The target is a type II toxin-antitoxin system VapC family toxin from Undibacterium.

Target sequence: MSEVVVIDAGVALAWFIDPPGERKDYALSVLRAFQKQQITFIVPDIFFVEVPYALLKAKNKGLISESTVAQAARFIDVMTTDIVPSSYSIEESINRAVRWELKAYDATYFDLAVRMDVPLAAIDKDLVNKARKFSVPIWEPAQATKSKK

Starting minibinder sequence: SEEEKKKRKRKELLEMMIDILKREFKKFLKKAKEEGDNSEEAQEKKKMFEEYLQEYTDELKSLN

Computed backbone of the complex, before any changes:
């Protein structure tokens, strides 16, 4: 029983680049859910511009090695099989950013989650706060028991 | 320690990556066989999976 989830570039990047704060464990839990076939991913086409940009930026800052960039790219390419094309209308891109009160890139992921009626996996604080504001579900790992306090 | 924590998370990531790659490789092989796909592109993709799996497995061993 697989749940479809939109994954934000920041989640995939966190597998290979330590994010600020303690959101690495969340990002790993998303990948664990995929490994266990609990979820499948969808991404917008801009994912394939944003992820390379961020990986190369991290390498140039000395945060990850050239070999880590190659490993991340190869792995992410293998696992990202459901790509949803973005609208290429400049006007629509602006309207999405204004509607969701997000940067254009973030609004694309957010809008995809809304259009597909599926949860969003995200670690960026602003994106998570806007999901709460507009009642878009943020994916969370399943709880082991209902009796846990 | 921070260094031990990073190493544990790296091993966890590699273990998940290997498991996922094995699954995707099996799906690719099944689809290629069902479609009779013997193209150069399919052979290159098969080699890619084998190389990635070997590389990740070697890295995991090096962390022990």
């Amino acid at each position: 029983m697989s749940e479809v989830v939109v994954i934000d570039a920041g989640v995939a990047l966190a597998w290979f680049i330590d994010p600020p704060g303690e959101r690495k464990d969340y990002a790993l839990s998303v990948l664990r859910a995929f490994q266990k076939q609990q979820i499948t991913f969808i991404v917008p086409d801009i994912f394939f511009v944003e992820v390379p940009y961020a990986l190369l930026k991290a390498k140039n800052k000395g945060l990850i090695s050239e070999s880590t960039v190659a490993q991340a790219a190869r792995f992410i390419d293998v696992m990202t099989t459901d790509i949803v094309p973005s609208s290429y209308s400049i006007e629509e891109s602006i309207n999405r950013a204004v509607r969701w009160e997000l940067k254009a890139y973030d609004a694309t992921y957010f809008d995809l989650a809304v259009r597909m009626d599926v949860p969003l996996a995200a670690i960026d604080k602003d994106l998570v706060n806007k999901a709460r504001k507009f009642s878009v579900p943020i994916w969370e790992p399943a709880q082991a028991t209902k009796s846990k306090k | 320690s921070e260094e031990e924590k990073k190493k544990r998370k790296r091993k966890e990531l590699l273990e998940m990556m290997i498991d996922i790659l094995k699954r995707e490789f099996k799906k690719f092989l099944k689809k290629a066989k069902e479609e009779g796909d013997n193209s150069e592109e399919a052979q290159e993709k098969k080699k890619m999976f084998e190389e990635y799996l070997q590389e990740y497995t070697d890295e995991l061993k090096s962390l022990n």

All structures and effects on binding described here are computed by a structure prediction model, and none is measured in a laboratory.

## Candidate 1

What happens when the starting binder takes M17I and D19N in helix 1, with Y52R and E59Y in helix 2?

Predicted binding is greatly reduced. I17 still lies against target F16 and F75, and R52 hydrogen-bonds to the backbone of target R74. However, N19 loses the hydrogen bond to target Q35, and Y59 the one to Q71. These losses may contribute, but no single substitution can be blamed.

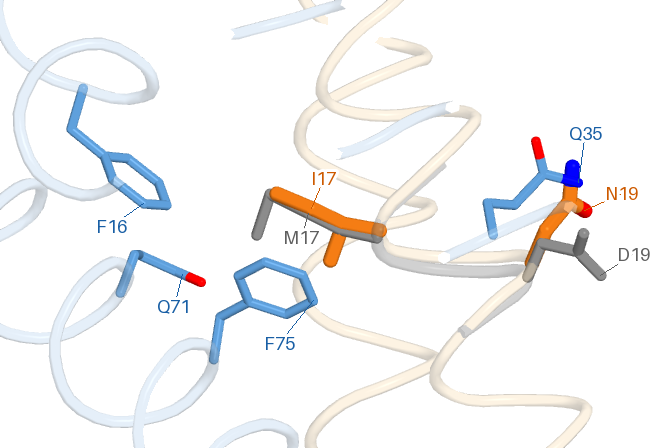
M17I and D19N, with old side chains in gray, new ones in orange, and target F16, Q35, Q71 and F75 in blue. Throughout, dashed lines are the polar contacts of just the one model drawn; a bond that most other predictions lack is treated as absent in the text.

## Candidate 2

How does the starting design respond to K9H, M16I and M17W in helix 1, plus Y52W in helix 2?

It becomes less likely to bind, by the model. H9 turns a salt bridge with target D25 into a hydrogen bond, and I16 no longer reaches target L28. The bulky tryptophans make less contact than the residues they replace: W17 loses target F16, and W52 leaves target R74.

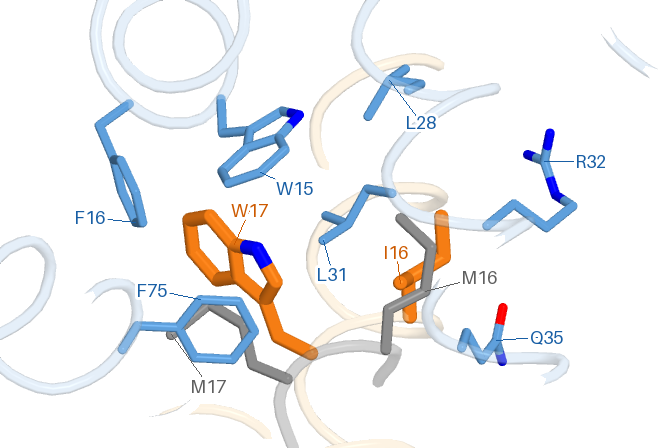
M16I and M17W beside target W15, F16, L28, L31, R32, Q35 and F75.

## Candidate 3

What does M16L, in helix 1, do alone?

Predicted binding is essentially unchanged, and the substitution is not kept. Like methionine, leucine rests against target L31, R32 and Q35, though it misses L28. Binder L21 also slips off target F75. A hydrophobic side chain of similar size apparently does most of the same job.

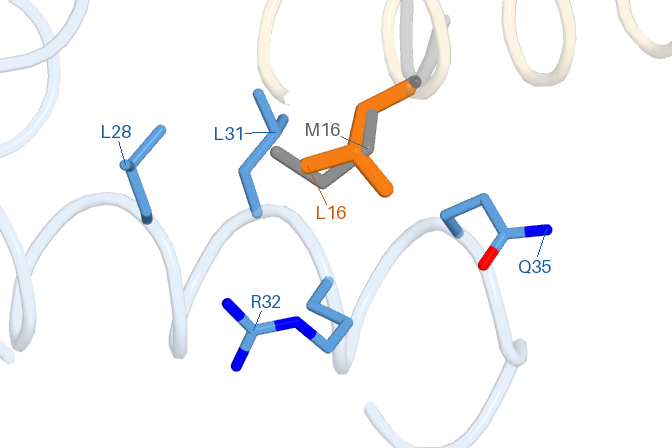
M16L among target L28, L31, R32 and Q35.

## Candidate 4

K45R preserves a positive charge in helix 2. What follows?

Predicted binding is reduced. K45 has no lasting contact with the target, whereas R45 forms a salt bridge with target D25. But the binder shifts position, separating its L21 from target F75 and its F49 from target V78. The new charge pair may come at the expense of the overall fit.

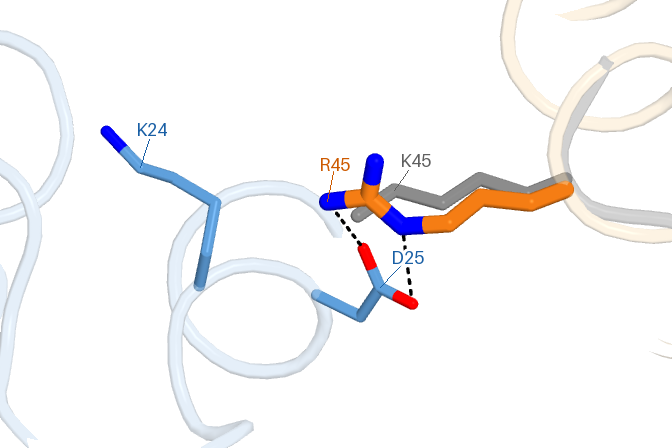
K45R near target K24 and D25, with the old binder laid onto the new pose.

## Candidate 5

What is the effect of L14S, in helix 1?

The model finds this candidate far less likely to bind. The contacts do not explain why: leucine only grazes target Q71, and serine has no steady partner. Perhaps leucine supports the binder's own fold, which a small polar residue with a lower preference for helices would do poorly.

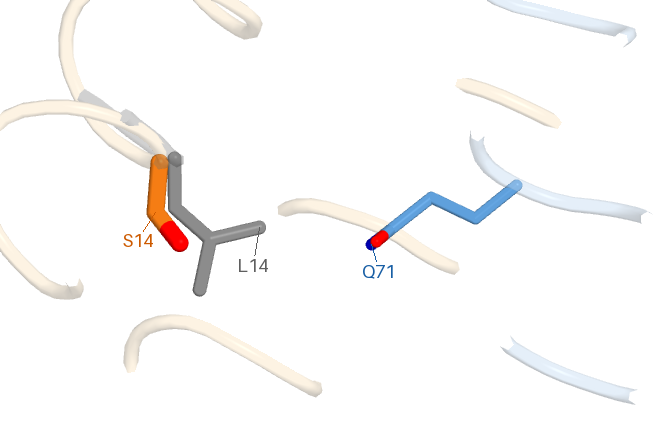
L14S near target Q71.

## Candidate 6

How does K9G, which removes a side chain from helix 1, fare?

It reduces predicted binding. Lysine pairs its charge with target D25 and leans on target L28, and glycine can do neither. Glycine may also loosen the helix. Binder L21 loses target F75 too, but M16L suggests that this loss is tolerable.

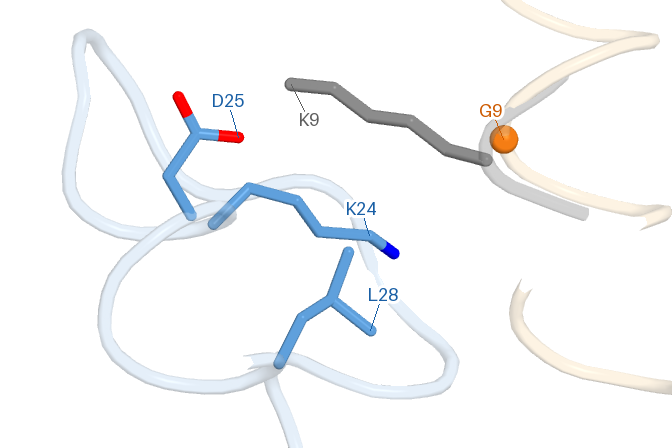
K9G beside target K24, D25 and L28.

## Candidate 7

Suppose helix 1 takes M17F, L21I and R23T, and helix 2 takes F49I. What results?

Binding is less likely, by the model. F17 additionally reaches target L31, and binder E24 gains target F34 and T80. Against that, the short T23 loses arginine's hydrogen bonds to the backbone of target F34 and Q35, and the isoleucines largely withdraw from target V78. Binder K9 also parts from target D25. The losses appear to outweigh the gains.

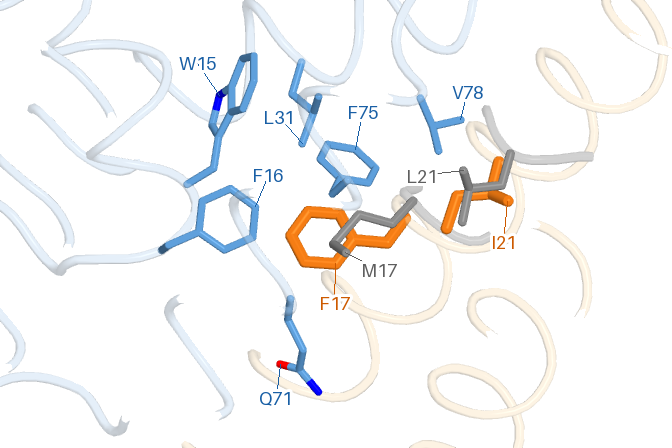
M17F and L21I with target W15, F16, L31, Q71, F75 and V78.

## Candidate 8

What comes of R10H, in helix 1?

Predicted binding stays about the same, so the starting binder remains the best design so far. Arginine hydrogen-bonds to target Q71, while histidine makes no stable contact. That bond seems dispensable, possibly because binder Y56 and E59 also engage the same glutamine.

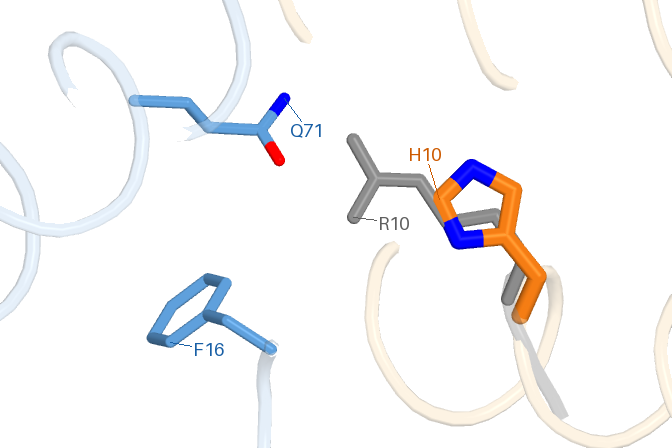
R10H near target F16 and Q71.

## Candidate 9

How do K9V, M17F and R23Y in helix 1 combine with E55I in helix 2?

Together they reduce predicted binding. V9 finds target P20 and K24, and F17 again adds target L31. Yet the salt bridges to target D25 and R74 disappear, and Y23 touches target Q37 without bonding to the nearby backbone. Extra nonpolar contact seems a poor exchange for these polar interactions.

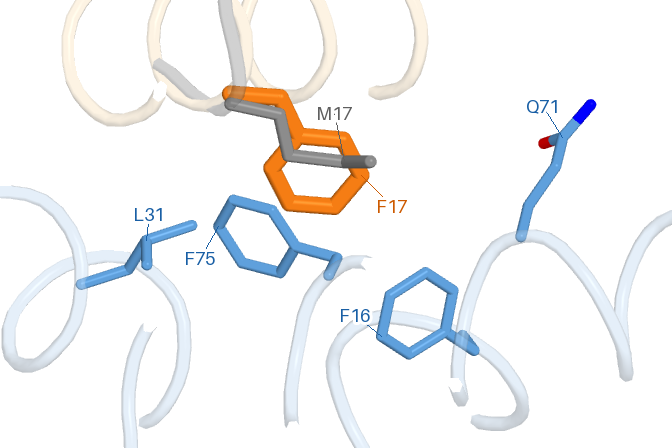
M17F among target F16, L31, Q71 and F75.

## Candidate 10

What about E12W and M17D in helix 1, with Y56Q and E59W in helix 2?

Predicted binding falls sharply. The model cannot place this binder reliably, so only the old contacts offer clues. E12W removes the charge that pairs with target R32, and M17D puts a carboxylate where methionine meets target F16 and F75. Burying a charge against aromatic rings is probably costly, although that effect is not isolated here.

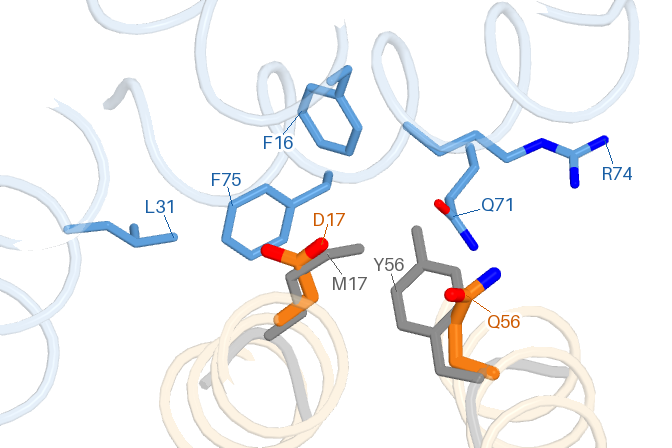
M17D and Y56Q laid onto the earlier design's pose, with target F16, L31, Q71, R74 and F75.

## Candidate 11

K6R, M16Q, I20V and L21I all lie in helix 1. What is their joint effect?

The candidate is much less likely to bind, by the model. Q16 hydrogen-bonds to the backbone of target R32 but gives up L28 and Q35, and the smaller V20 falls short of target L31. R6 and I21 preserve their predecessors' contacts. Thinner cover of the target's leucines is a plausible cause, along with lost hydrogen bonds to target Q35 and Q71.

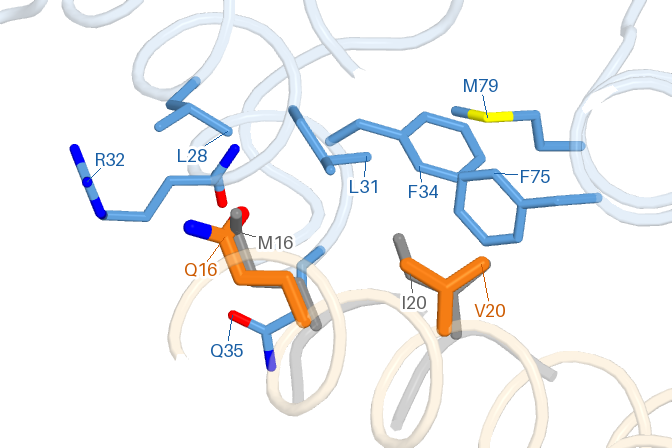
I20V and M16Q with target L28, L31, R32, F34, Q35, F75 and M79.

## Candidate 12

Where do K6E and D19P in helix 1, plus Y52F and E59H in helix 2, lead?

They lead to greatly reduced predicted binding, with no trustworthy arrangement of the complex. D19P is the leading suspect: proline cannot supply aspartate's hydrogen bond to target Q35, and it tends to break helices. Here it falls between binder M16 and I20, in the middle of the contact surface.

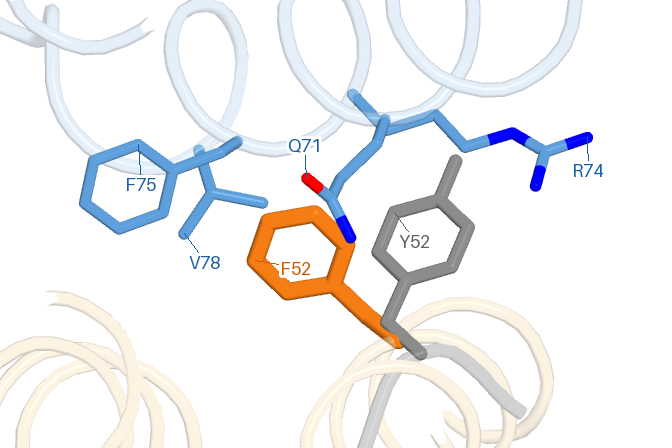
Y52F laid onto the earlier design's pose, beside target Q71, R74, F75 and V78.

## Candidate 13

What do K6R and E24R in helix 1 do alongside F49H and E55L in helix 2?

Predicted binding is reduced. R24 stays against target V78, but H49 trades that nonpolar contact for a hydrogen bond to target R74. L55 cannot maintain glutamate's salt bridge with the same arginine, and binder R23 loses its bond to the backbone of target F34. The new hydrogen bond apparently does not compensate.

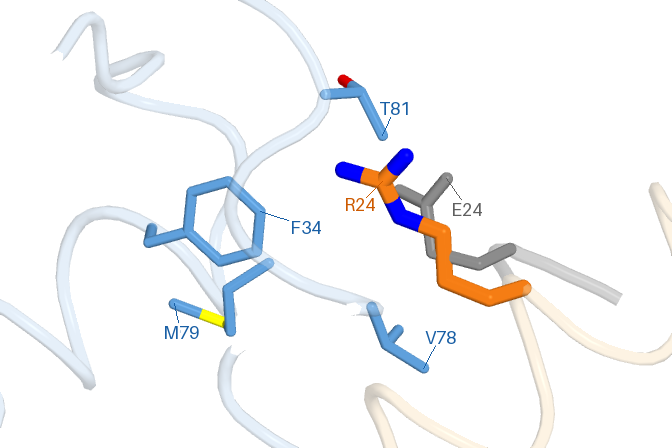
E24R near target F34, V78, M79 and T81.

## Candidate 14

How does the binder respond to L21M, in helix 1?

Predicted binding is improved, and this becomes the best design so far. Leucine touches target F75 and V78, whereas methionine here keeps only V78, and binder Y56 loses its bond to the backbone of target Q71. The contacts therefore do not account for the gain. An unbranched, flexible side chain may simply settle more comfortably at this position.

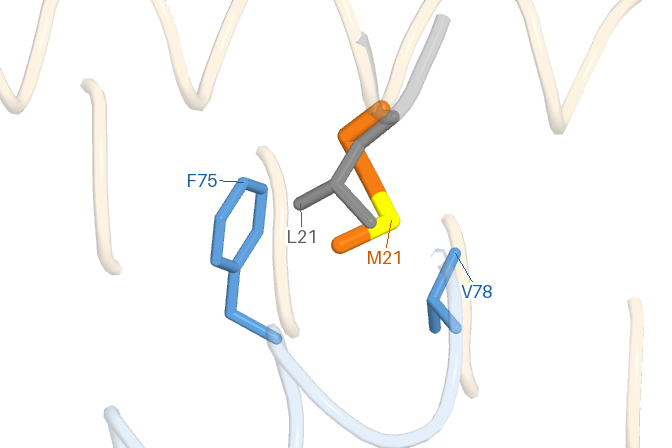
L21M beside target F75 and V78.

## Candidate 15

With L21M carried forward, what follows from M21F in helix 1 and E55Q, Y56L and E59Y in helix 2?

The model rates binding far less likely and finds no dependable placement. A rigid ring at position 21 might crowd target V78. Meanwhile, E55Q removes the charge facing target R74, and E59Y replaces a hydrogen-bond partner of target Q71. Any of these could contribute.

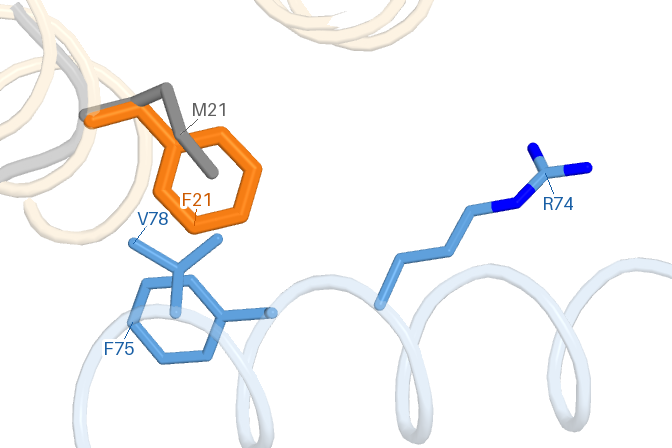
M21F laid onto the earlier design's pose, with target R74, F75 and V78.

## Candidate 16

What if helix 1 of the L21M design takes K6H, M16G, R23L and E24D?

Predicted binding drops steeply. Glycine vacates the space methionine fills among target L28, L31, R32 and Q35. L23 loses the hydrogen bonds to the target's backbone, and the shorter D24 only brushes target V78. The binder shifts, and its L13, I20 and M21 lose hydrophobic contacts too, suggesting that the disruption spreads along the helix.

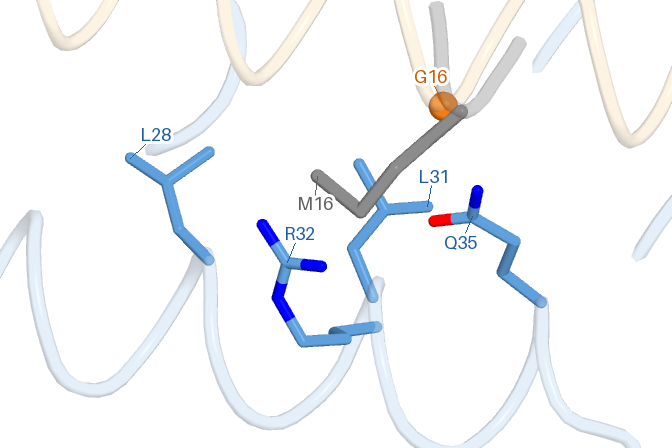
M16G among target L28, L31, R32 and Q35.

## Candidate 17

How does the L21M design fare with M16Q, D19S and R23W in helix 1 and F49V in helix 2?

Its predicted binding is greatly reduced. S19 preserves the hydrogen bond to target Q35, but Q16 again loses target L28 and Q35. W23 lies against target Q37 without arginine's backbone bonds, and V49 no longer reaches target V78. As in candidate 11, a new bond from Q16 to the backbone of target R32 seems insufficient to offset the losses.

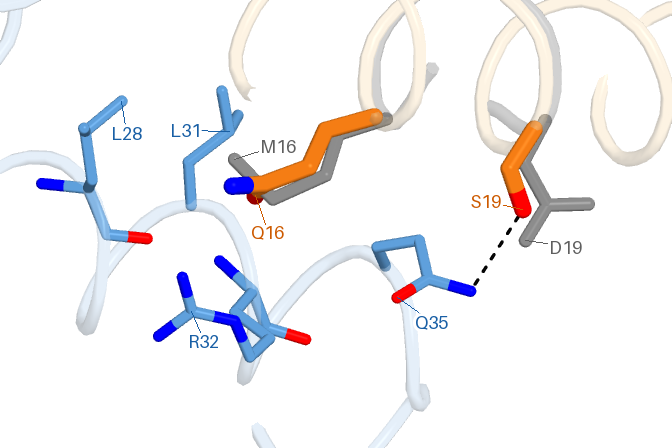
M16Q and D19S with target L28, L31, R32 and Q35.

## Candidate 18

What happens when the L21M design takes K5E in helix 1 and Y52F, Y56L and E59H in helix 2?

It is more likely to bind, by the model, and all four substitutions join the best design so far. E5 meets target P20, where lysine has no steady contact. Tyrosine at position 52 touches only target R74, while F52 also reaches Q71 and F75, perhaps because a ring without a hydroxyl fits better beside nonpolar atoms. L56 still rests on target Q71, and H59 retains the hydrogen bond to it.

The credit belongs to the set. Y52F, Y56L and E59H also occur in candidate 12 or 15, which shows how little a combined result says about each member.

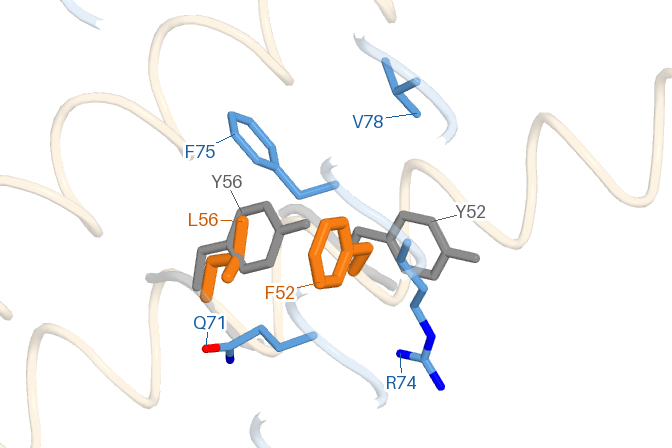
Y52F and Y56L beside target Q71, R74, F75 and V78.

## Candidate 19

Building on that design, what is the effect of E24R in helix 1 with F52L, E55T and L56R in helix 2?

Predicted binding is much reduced, and the binder's position becomes uncertain. F52L removes the ring lying against target Q71, R74 and F75, and E55T removes the charge paired with R74. The added arginines may also be repelled by that target residue, though there are no reliable new contacts to confirm this.

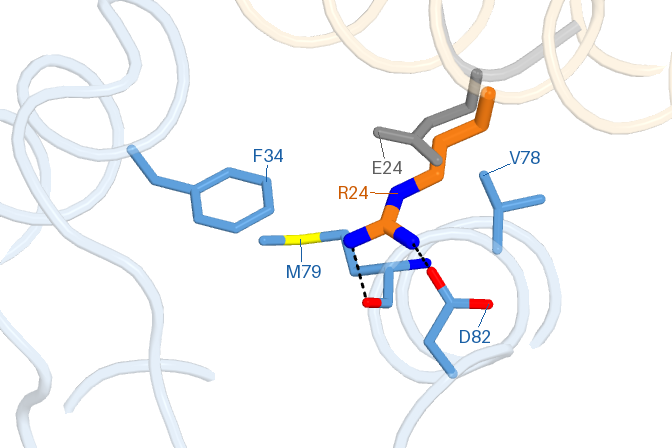
E24R near target F34, V78, M79 and D82.

## What the target wants

The best design overall is candidate 18, which carries K5E, L21M, Y52F, Y56L and E59H. Its predicted binding is improved over the start, and its interface is modelled with confidence.

Final sequence: SEEEEKKRKRKELLEMMIDIMKREFKKFLKKAKEEGDNSEEAQEKKKMFEEFLQELTDHLKSLN

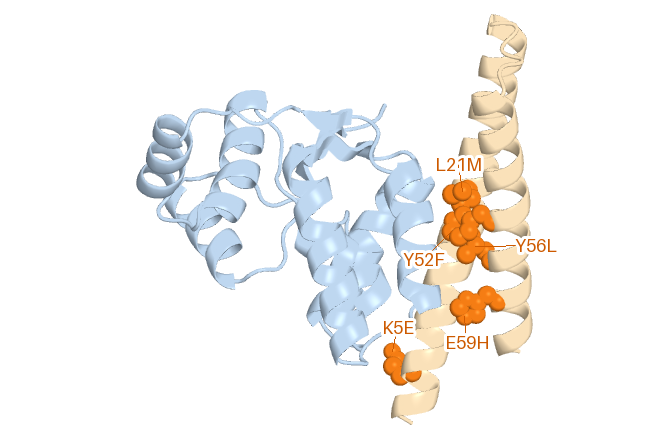
The whole final complex, with the target in pale blue, the binder in pale orange and side chains that differ from the start as orange spheres.

The predictions favor a hydrophobic face on helix 1, where binder L13, M16, M17, I20 and M21 cover target W15, F16, L28, L31, F34, F75 and V78. Single substitutions show that position 16 accepts leucine and that position 21 prefers methionine to leucine. On helix 2, the favored design extends this surface with aromatic F49 against target V78 and F52 against target Q71, R74 and F75.

Around that core, the predictions favor complementary polar groups: a positive residue at position 9 for target D25, and negative ones at 12 and 55 for target R32 and R74. Arginine at 23 reaches the backbone of target F34 and Q35, while positions 19 and 59 supply hydrogen bonds to target Q35 and Q71. Most of these preferences rest on combined substitutions and are less certain.

The predictions argue against glycine at position 9 and serine at 14, even though binder L14 hardly meets the target. More tentatively, they disfavor tiny, polar or charged residues in the hydrophobic face, proline within helix 1, and new contacts gained at the expense of the existing fit.